The target is an ATP-cone from Caloramator, a small domain that may be part of a larger protein. The site lies across its helices and the short loop at its C-terminal end.

Target sequence: MKVIKKDGRVEEFYKDKIITSIENASDDVKEPLTMSDVENVVREVEKNLLNLNKKEVTTHEIRQVIIEVLKNFGFNDVAEAYKNFI

The binder is an antibody Fv, with a heavy and a light chain.

Starting design: VH: EVQLVESGGGLVQPGRSLRLSCTTSGFTLSDYTMSWFRQAPGKGLEWVGFIKNKFKKYTAEYAAFVKGRFTISRDDSRSIAYLQMTSLKPEDTAVYYCSRLDNNLLAFEYWGQGTLVTVSS VL: DILMTQTPLSLSVTPGQPASISCKSSQSLENDMGATLVYWYLQKPGQSPQLLIYEVSNRASGVPERFSGSGSGTDFTLKIRRVEAEDVGVYYCMQLNEETITFGQGTKVEIK

Predicted starting complex, target first:
């Protein structure tokens, strides 16, 4: 289980992993996200994680937020690819 | 309600073939990775292989001991996953289970009751 | 190949006493998404395996609070705070990645 500590922000290492994981899912679909799309999704993911008002979040919680953000942005094919990364 | 039922087990001679079925209901099969596991009498659980969902283009991975003898497939329109076993050996004698990888938990939560395969002369 | 090594392989416990089962992997199990996909299953006599713990430490639905999982890297532990008679069976750790699934050898838990 991973945690976000200190100031309640996602640490830089986690942000790089989040970006990479979204890019990997995007590469599996016919219409991949642009760099701008990825940046907007990651920004919204960070916002939603902070709005949980928790000092500790699990990788499972982060995964659920990413899936929901992708769906809310209308990137449903990417959301399904992300959901099924195994 | 999610349900998984394995079938097709039985007594077969070494060198012969057998196809197991995993009949599923309560979910859209094409959305899920499906795995086969086995357990020889008195032994531990062992992974056989899995076939990924439509988003991963139904690719399959197998345990090393399979060595090309088994093939996992699926018929999503009929909600059935298959394990085709060929060149069966006595060491393949086991109860075979199927299970679905839950997309939210990333876990194999639902298991069938198993079907017994006995490979003996 | 990833190996999962369980200790002990057999455990005889007085009811109400704690039990602890170790599972060690041959390599770190943190994946590219920062998750560690390690699981604990219980197989009661005559039954199919049932999920106890997923992703190291999360209890599956309906699993009593006396079960807890922990660990990181290569070392993982299942603890039963107070063993009950219904906890008898074989416990397996398991890892999952994109290419393989590996079980530990199993730990048989009995009541003495």

Every structure and outcome here is computed rather than measured. Numbering runs sequentially along each chain, not by an antibody scheme. Binder residues are labelled heavy or light, and unlabelled residues are the target's.

At the start, heavy K52, heavy L101, light L37 and light L96 gather around the target's last residue, I86, while heavy K56 forms a salt bridge with D28. Each variant edits the best design so far, called the template, and is compared with it.

## Variant 1: light 33

Light M33→R raises the predicted affinity. In CDR-L1, the methionine lies against S21, Y82 and F85. Arginine keeps those contacts, reaches A25 and hydrogen-bonds to the backbone of A81. Its long stem probably stands in for methionine while its tip adds a polar anchor. The edit joins the template.

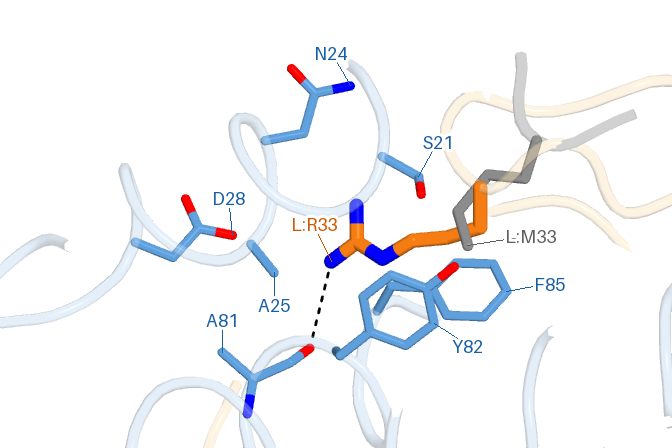
Light M33→R near S21, A25, A81, Y82 and F85, with the old side chain gray, the new one orange and the target's residues blue. These views use one predicted model apiece and draw its polar contacts as dashes; the discussion ignores those that don't recur across predictions.

## Variant 2: heavy 33 and light 96

On this prediction, heavy T33→V/light L96→E would make binding much weaker. Heavy T33 only grazes I86, while light L96 packs against it, and the variant yields no reliable pose. A charge beside that greasy side chain could be costly, but so could losing the threonine's hydroxyl. The two edits can't be separated.

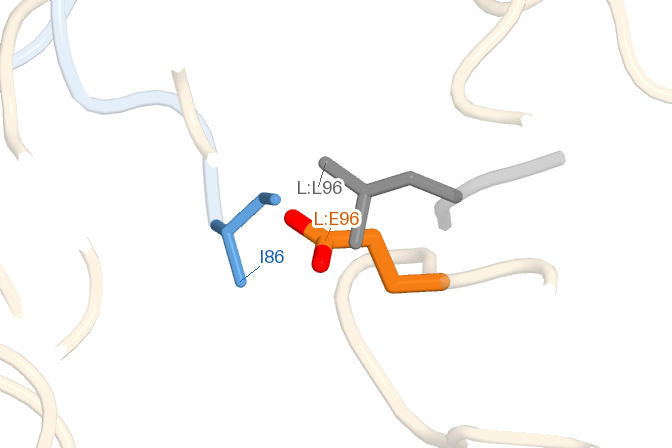
Light L96→E beside I86.

## Variant 3: heavy 33 and light 58

With heavy T33→D/light N58→Q in place, the binder is predicted to fall far short of the template. Light N58, in CDR-L2, had rested against H60, but now the complex can't be placed with confidence. Both variants that replace heavy T33 fare badly, though each has another edit that could be responsible.

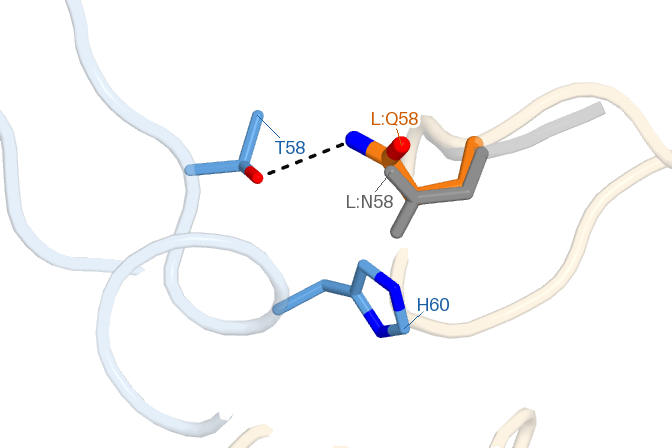
Light N58→Q near T58 and H60.

## Variant 4: light 33

Light R33→T sends the predicted affinity sharply down, and no convincing pose emerges. A short, branched threonine probably cannot span the surface from S21 to F85, or reach the A81 backbone as arginine does.

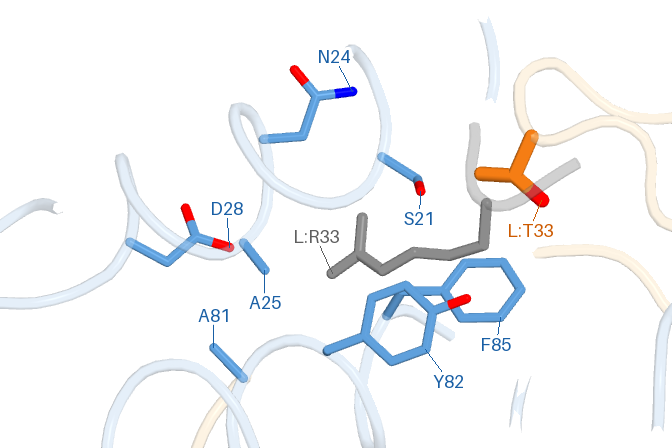
Light R33→T near S21, A25, A81, Y82 and F85.

## Variant 5: light 54

Light Y54→L should leave binding about the same, going by the prediction. This framework tyrosine leans on H60, which leucine hardly reaches, and heavy L105 picks up a backbone hydrogen bond to R63. Either the ring contributes little or the new bond compensates. The template keeps tyrosine.

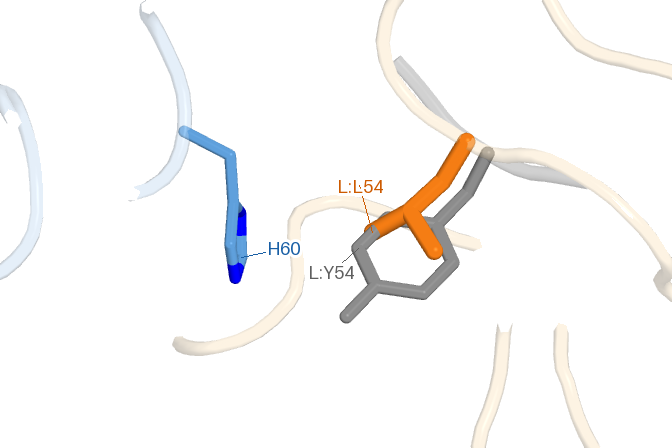
Light Y54→L beside H60.

## Variant 6: light 30

With light E30→P, the binder is expected to underperform the template. The glutamate packs against K17 and forms a salt bridge with it, whereas the proline variant has no dependable pose. Proline removes the charge and restricts the CDR-L1 backbone, and either could explain the drop.

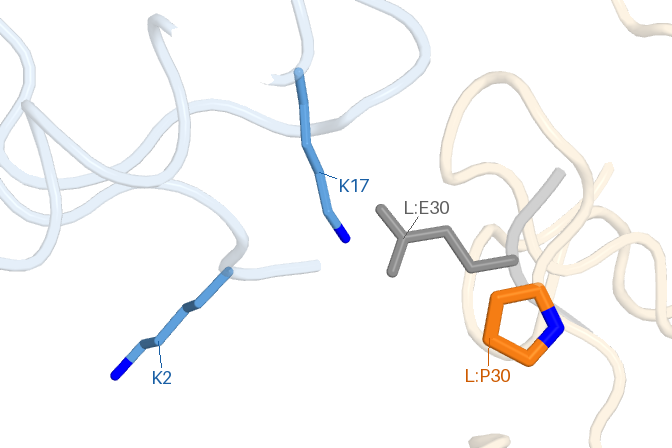
Light E30→P near K2 and K17.

## Variant 7: light 37

Predicted affinity falls with light L37→V. Leucine touches both F85 and I86, but valine, a carbon shorter, holds no lasting contact with the target. Light N58 also leaves H60. Being hydrophobic seems insufficient here without the length to reach.

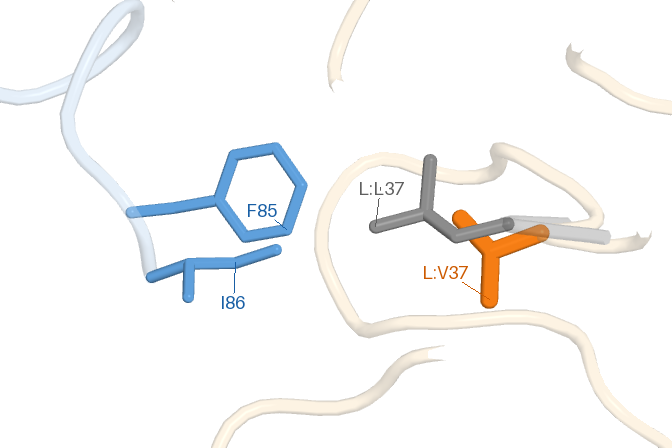
Light L37→V near F85 and I86.

## Variant 8: heavy 101

Heavy L101→R would make binding far weaker in this model. The CDR-H3 leucine is part of the nonpolar lining around I86, and with arginine no trustworthy pose is found. A long, charged side chain is probably hard to bury in that space.

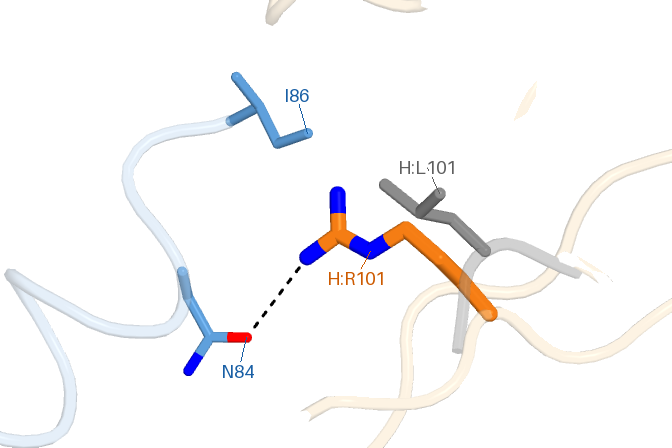
Heavy L101→R near N84 and I86.

## Variant 9: light 34

With light G34→F in place, the binder is predicted to outperform the template by a wide margin. Glycine, with no side chain, just brushes T59. Phenylalanine settles among K17, I18, S21, T59, I62, R63 and I66, apparently filling a vacant pocket between helices. The isoleucines and the stems of lysine and arginine offer good surfaces for a ring.

Nearby, light D32 gains a hydrogen bond to N24, and light R33 and light A35 engage R63, although CDR-H3 gives up some contacts. The edit is carried forward.

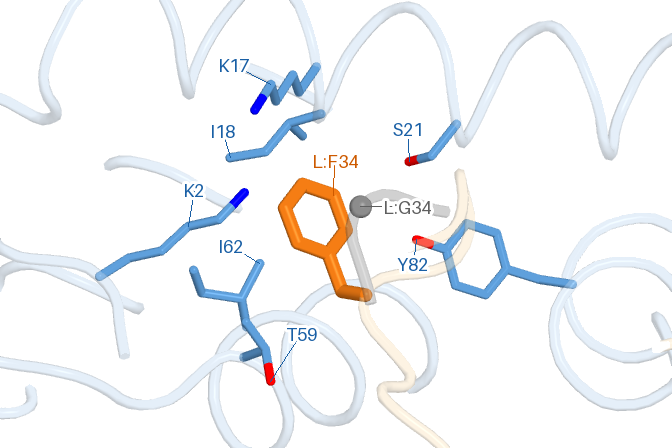
Light G34→F among K17, I18, S21, T59, I62 and Y82.

## Variant 10: light 98

Light E98→Q leaves the predicted affinity flat. Glutamine preserves this CDR-L3 position's contact with I86, adds packing on F85 and hydrogen-bonds to the F85 backbone. The extra contacts bring no clear benefit, and the charge appears dispensable. Glutamate stays.

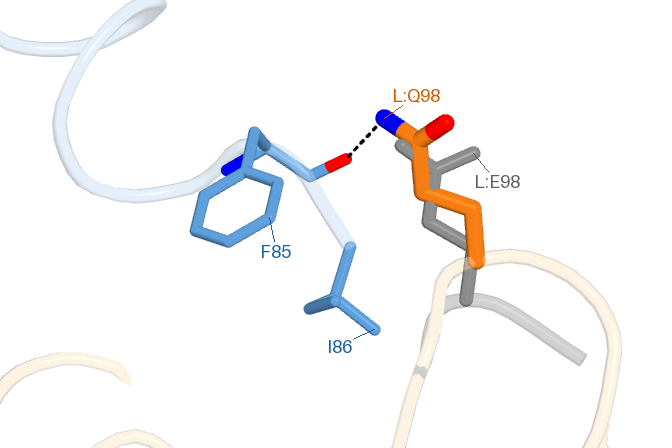
Light E98→Q beside F85 and I86.

## Variant 11: heavy 55 and 106

On this prediction, heavy F55→M/heavy L106→F would strengthen binding. In CDR-H2, the flexible methionine keeps the old ring's contact with A81 and trades N84 for D28. In CDR-H3, the larger phenylalanine covers N84, F85 and I86, where leucine met only F85.

Heavy F50 now packs on I86, and heavy T33 hydrogen-bonds to its backbone, while hydrogen bonds to K83 and N24 are lost. A closer fit around the tail may explain the gain, but this variant can't divide the credit. Both edits enter the template.

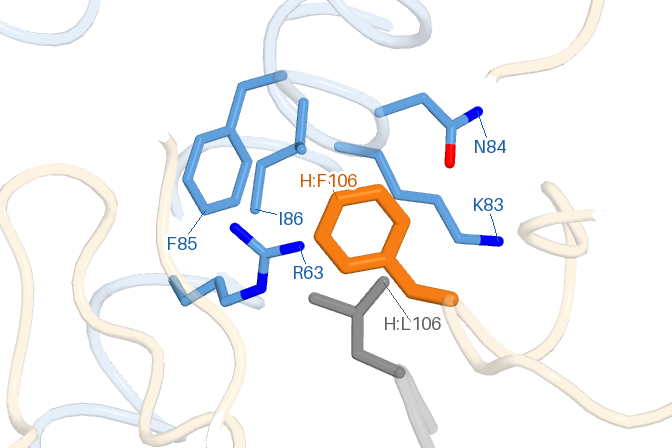
Heavy L106→F near R63, N84, F85 and I86.

## Variant 12: light 96 and 98

Carrying light L96→I/light E98→W, the binder is expected to trail the template. Isoleucine all but loses leucine's contact with I86. Tryptophan touches only F85, where glutamate now meets both F85 and I86, and light N31 slips off F85. Both edits seem to loosen the hold on the tail, so neither takes the blame alone.

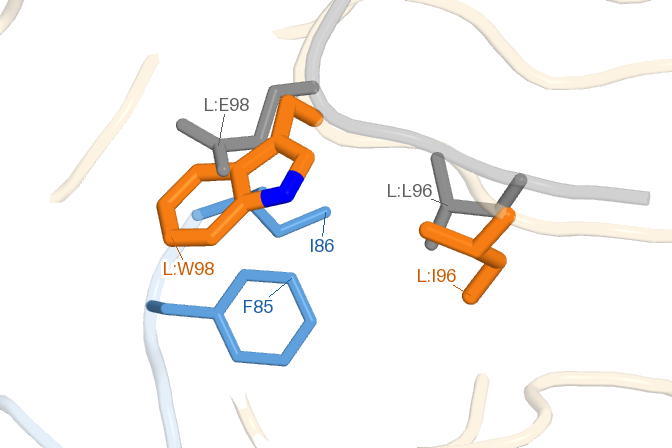
Light L96→I/light E98→W near F85 and I86.

## Variant 13: heavy 50

Predicted affinity drops steeply with heavy F50→S. The CDR-H2 ring sits against I86, while the small serine makes no consistent contact. Heavy T33 loses its bond to the I86 backbone and heavy M55 leaves D28. New contacts with F85 don't make up for it, suggesting that the ring is an important wall of the pocket holding I86.

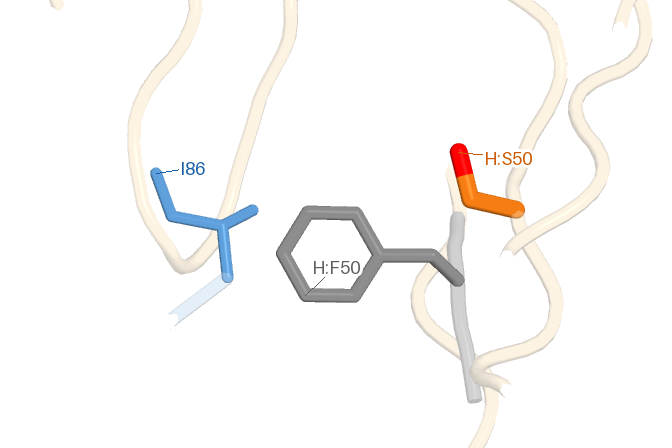
Heavy F50→S beside I86.

## Variant 14: heavy 55

Heavy M55→F is predicted to weaken binding greatly. The restored ring lies on N84 instead of D28 and A81. Heavy T33 and heavy F50 lose I86 and heavy N103 loses its packing on N84, though other residues move onto I86. This isolates part of variant 11: with heavy F106 present, methionine matters, perhaps because it lets the tail seat properly. What heavy F106 adds by itself remains unknown.

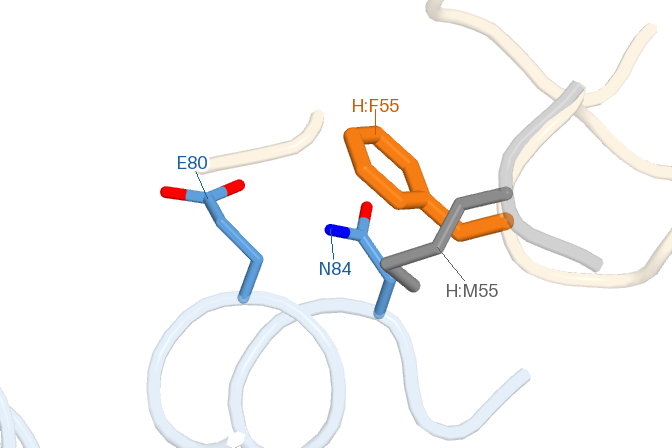
Heavy M55→F near E80 and N84, with the old binder laid onto the new pose.

## Variant 15: light 97

With light N97→Q, the modelled binder does worse than the template. The CDR-L3 asparagine only skims I86, and the longer glutamine has no stable contact. Light E98 lets go of F85, and heavy M55 of D28. So faint an original contact explains little, and the effect may be indirect.

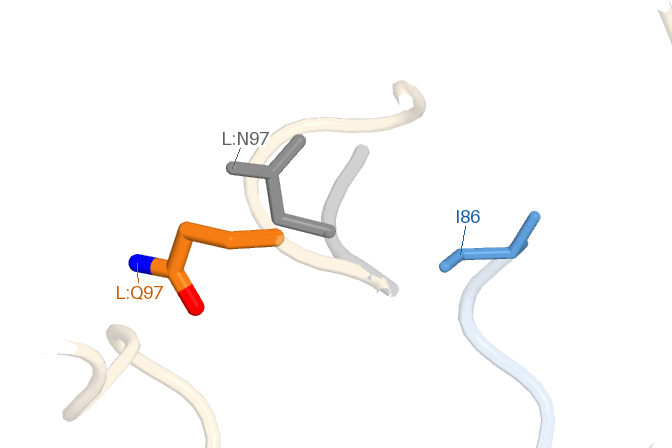
Light N97→Q near I86.

## Variant 16: light 97

Light N97→I lowers the predicted affinity. Isoleucine finds no firm contact either, and the same neighbouring contacts disappear, although light E99 reaches I86. Since polar and nonpolar replacements both lose ground, asparagine may help shape the loop.

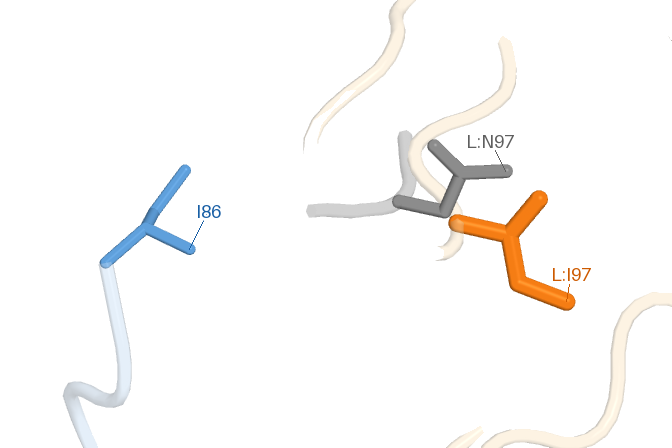
Light N97→I near I86.

## Variant 17: light 33

On this prediction, light R33→Y would make little difference to binding. Tyrosine keeps the packing on Y82 and F85 and the backbone hydrogen bond to R63. It swaps A25 for S21 and lacks arginine's bonds to the A81 and Y82 backbones. Small gains elsewhere accompany the loss of heavy F50 from I86. A large ring can apparently substitute, so positive charge seems optional. The template retains arginine.

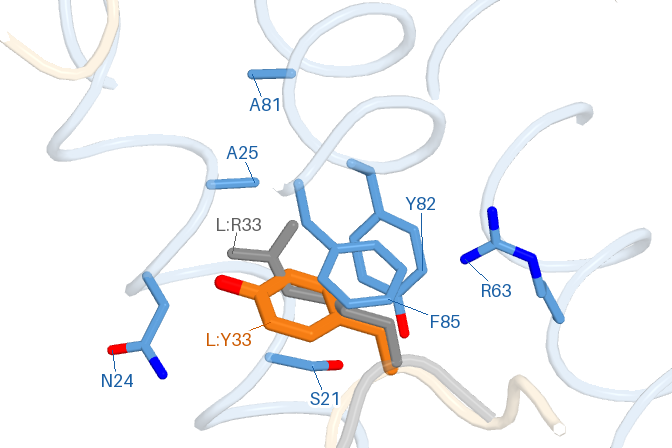
Light R33→Y near S21, A25, R63, A81, Y82 and F85.

## Variant 18: light 33

With light R33→L in place, the binder is predicted to lag far behind the template. The pose shifts: leucine abandons Y82 and F85 for K17, I18, T59 and I62, intruding on the pocket of light F34, which loses K17 and I18. Methionine, arginine and tyrosine all reach Y82 and F85, while the shorter, branched leucine and threonine fare badly. Reach and shape seem to matter more than greasiness.

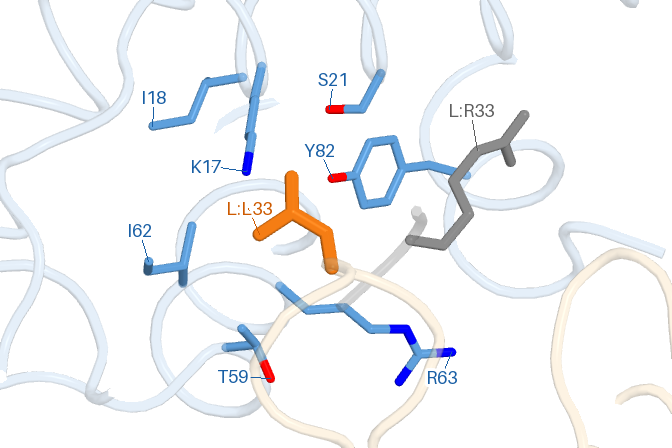
Light R33→L near K17, I18, T59, I62 and Y82.

## What this target wants

The best design is variant 11, which combines light M33→R/light G34→F/heavy F55→M/heavy L106→F. Its interface is modelled with confidence, and it is predicted to bind far better than the starting design.

Final design: VH: EVQLVESGGGLVQPGRSLRLSCTTSGFTLSDYTMSWFRQAPGKGLEWVGFIKNKMKKYTAEYAAFVKGRFTISRDDSRSIAYLQMTSLKPEDTAVYYCSRLDNNLFAFEYWGQGTLVTVSS VL: DILMTQTPLSLSVTPGQPASISCKSSQSLENDRFATLVYWYLQKPGQSPQLLIYEVSNRASGVPERFSGSGSGTDFTLKIRRVEAEDVGVYYCMQLNEETITFGQGTKVEIK

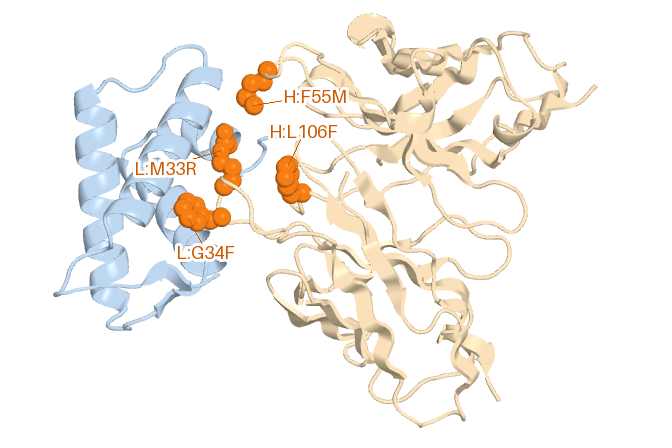
The whole final complex, with the target pale blue, the binder pale orange and the side chains that differ from the start as orange spheres.

The predictions favor a binder that holds two places. One is the pocket around I18, I62 and I66, filled by phenylalanine at light 34. Beside it, light 33 needs a far-reaching side chain, arginine or tyrosine, to lie across Y82 and F85.

The other is the tail, F85 and I86. Here the predictions favor a nonpolar surround, with a ring at heavy 50 and leucines at heavy 101 and light 37, plus methionine at heavy 55 paired with phenylalanine at heavy 106. Light L96 and heavy T33 are sensible to keep, though neither was changed alone. Light E30 and light N97 are also best left in place, while light 54 accepts leucine and light 98 accepts glutamine.

They disfavor shortening the side chains that enclose the tail, putting arginine at heavy 101 or proline at light 30, returning a ring to heavy 55 alongside heavy F106, and using short, branched residues at light 33.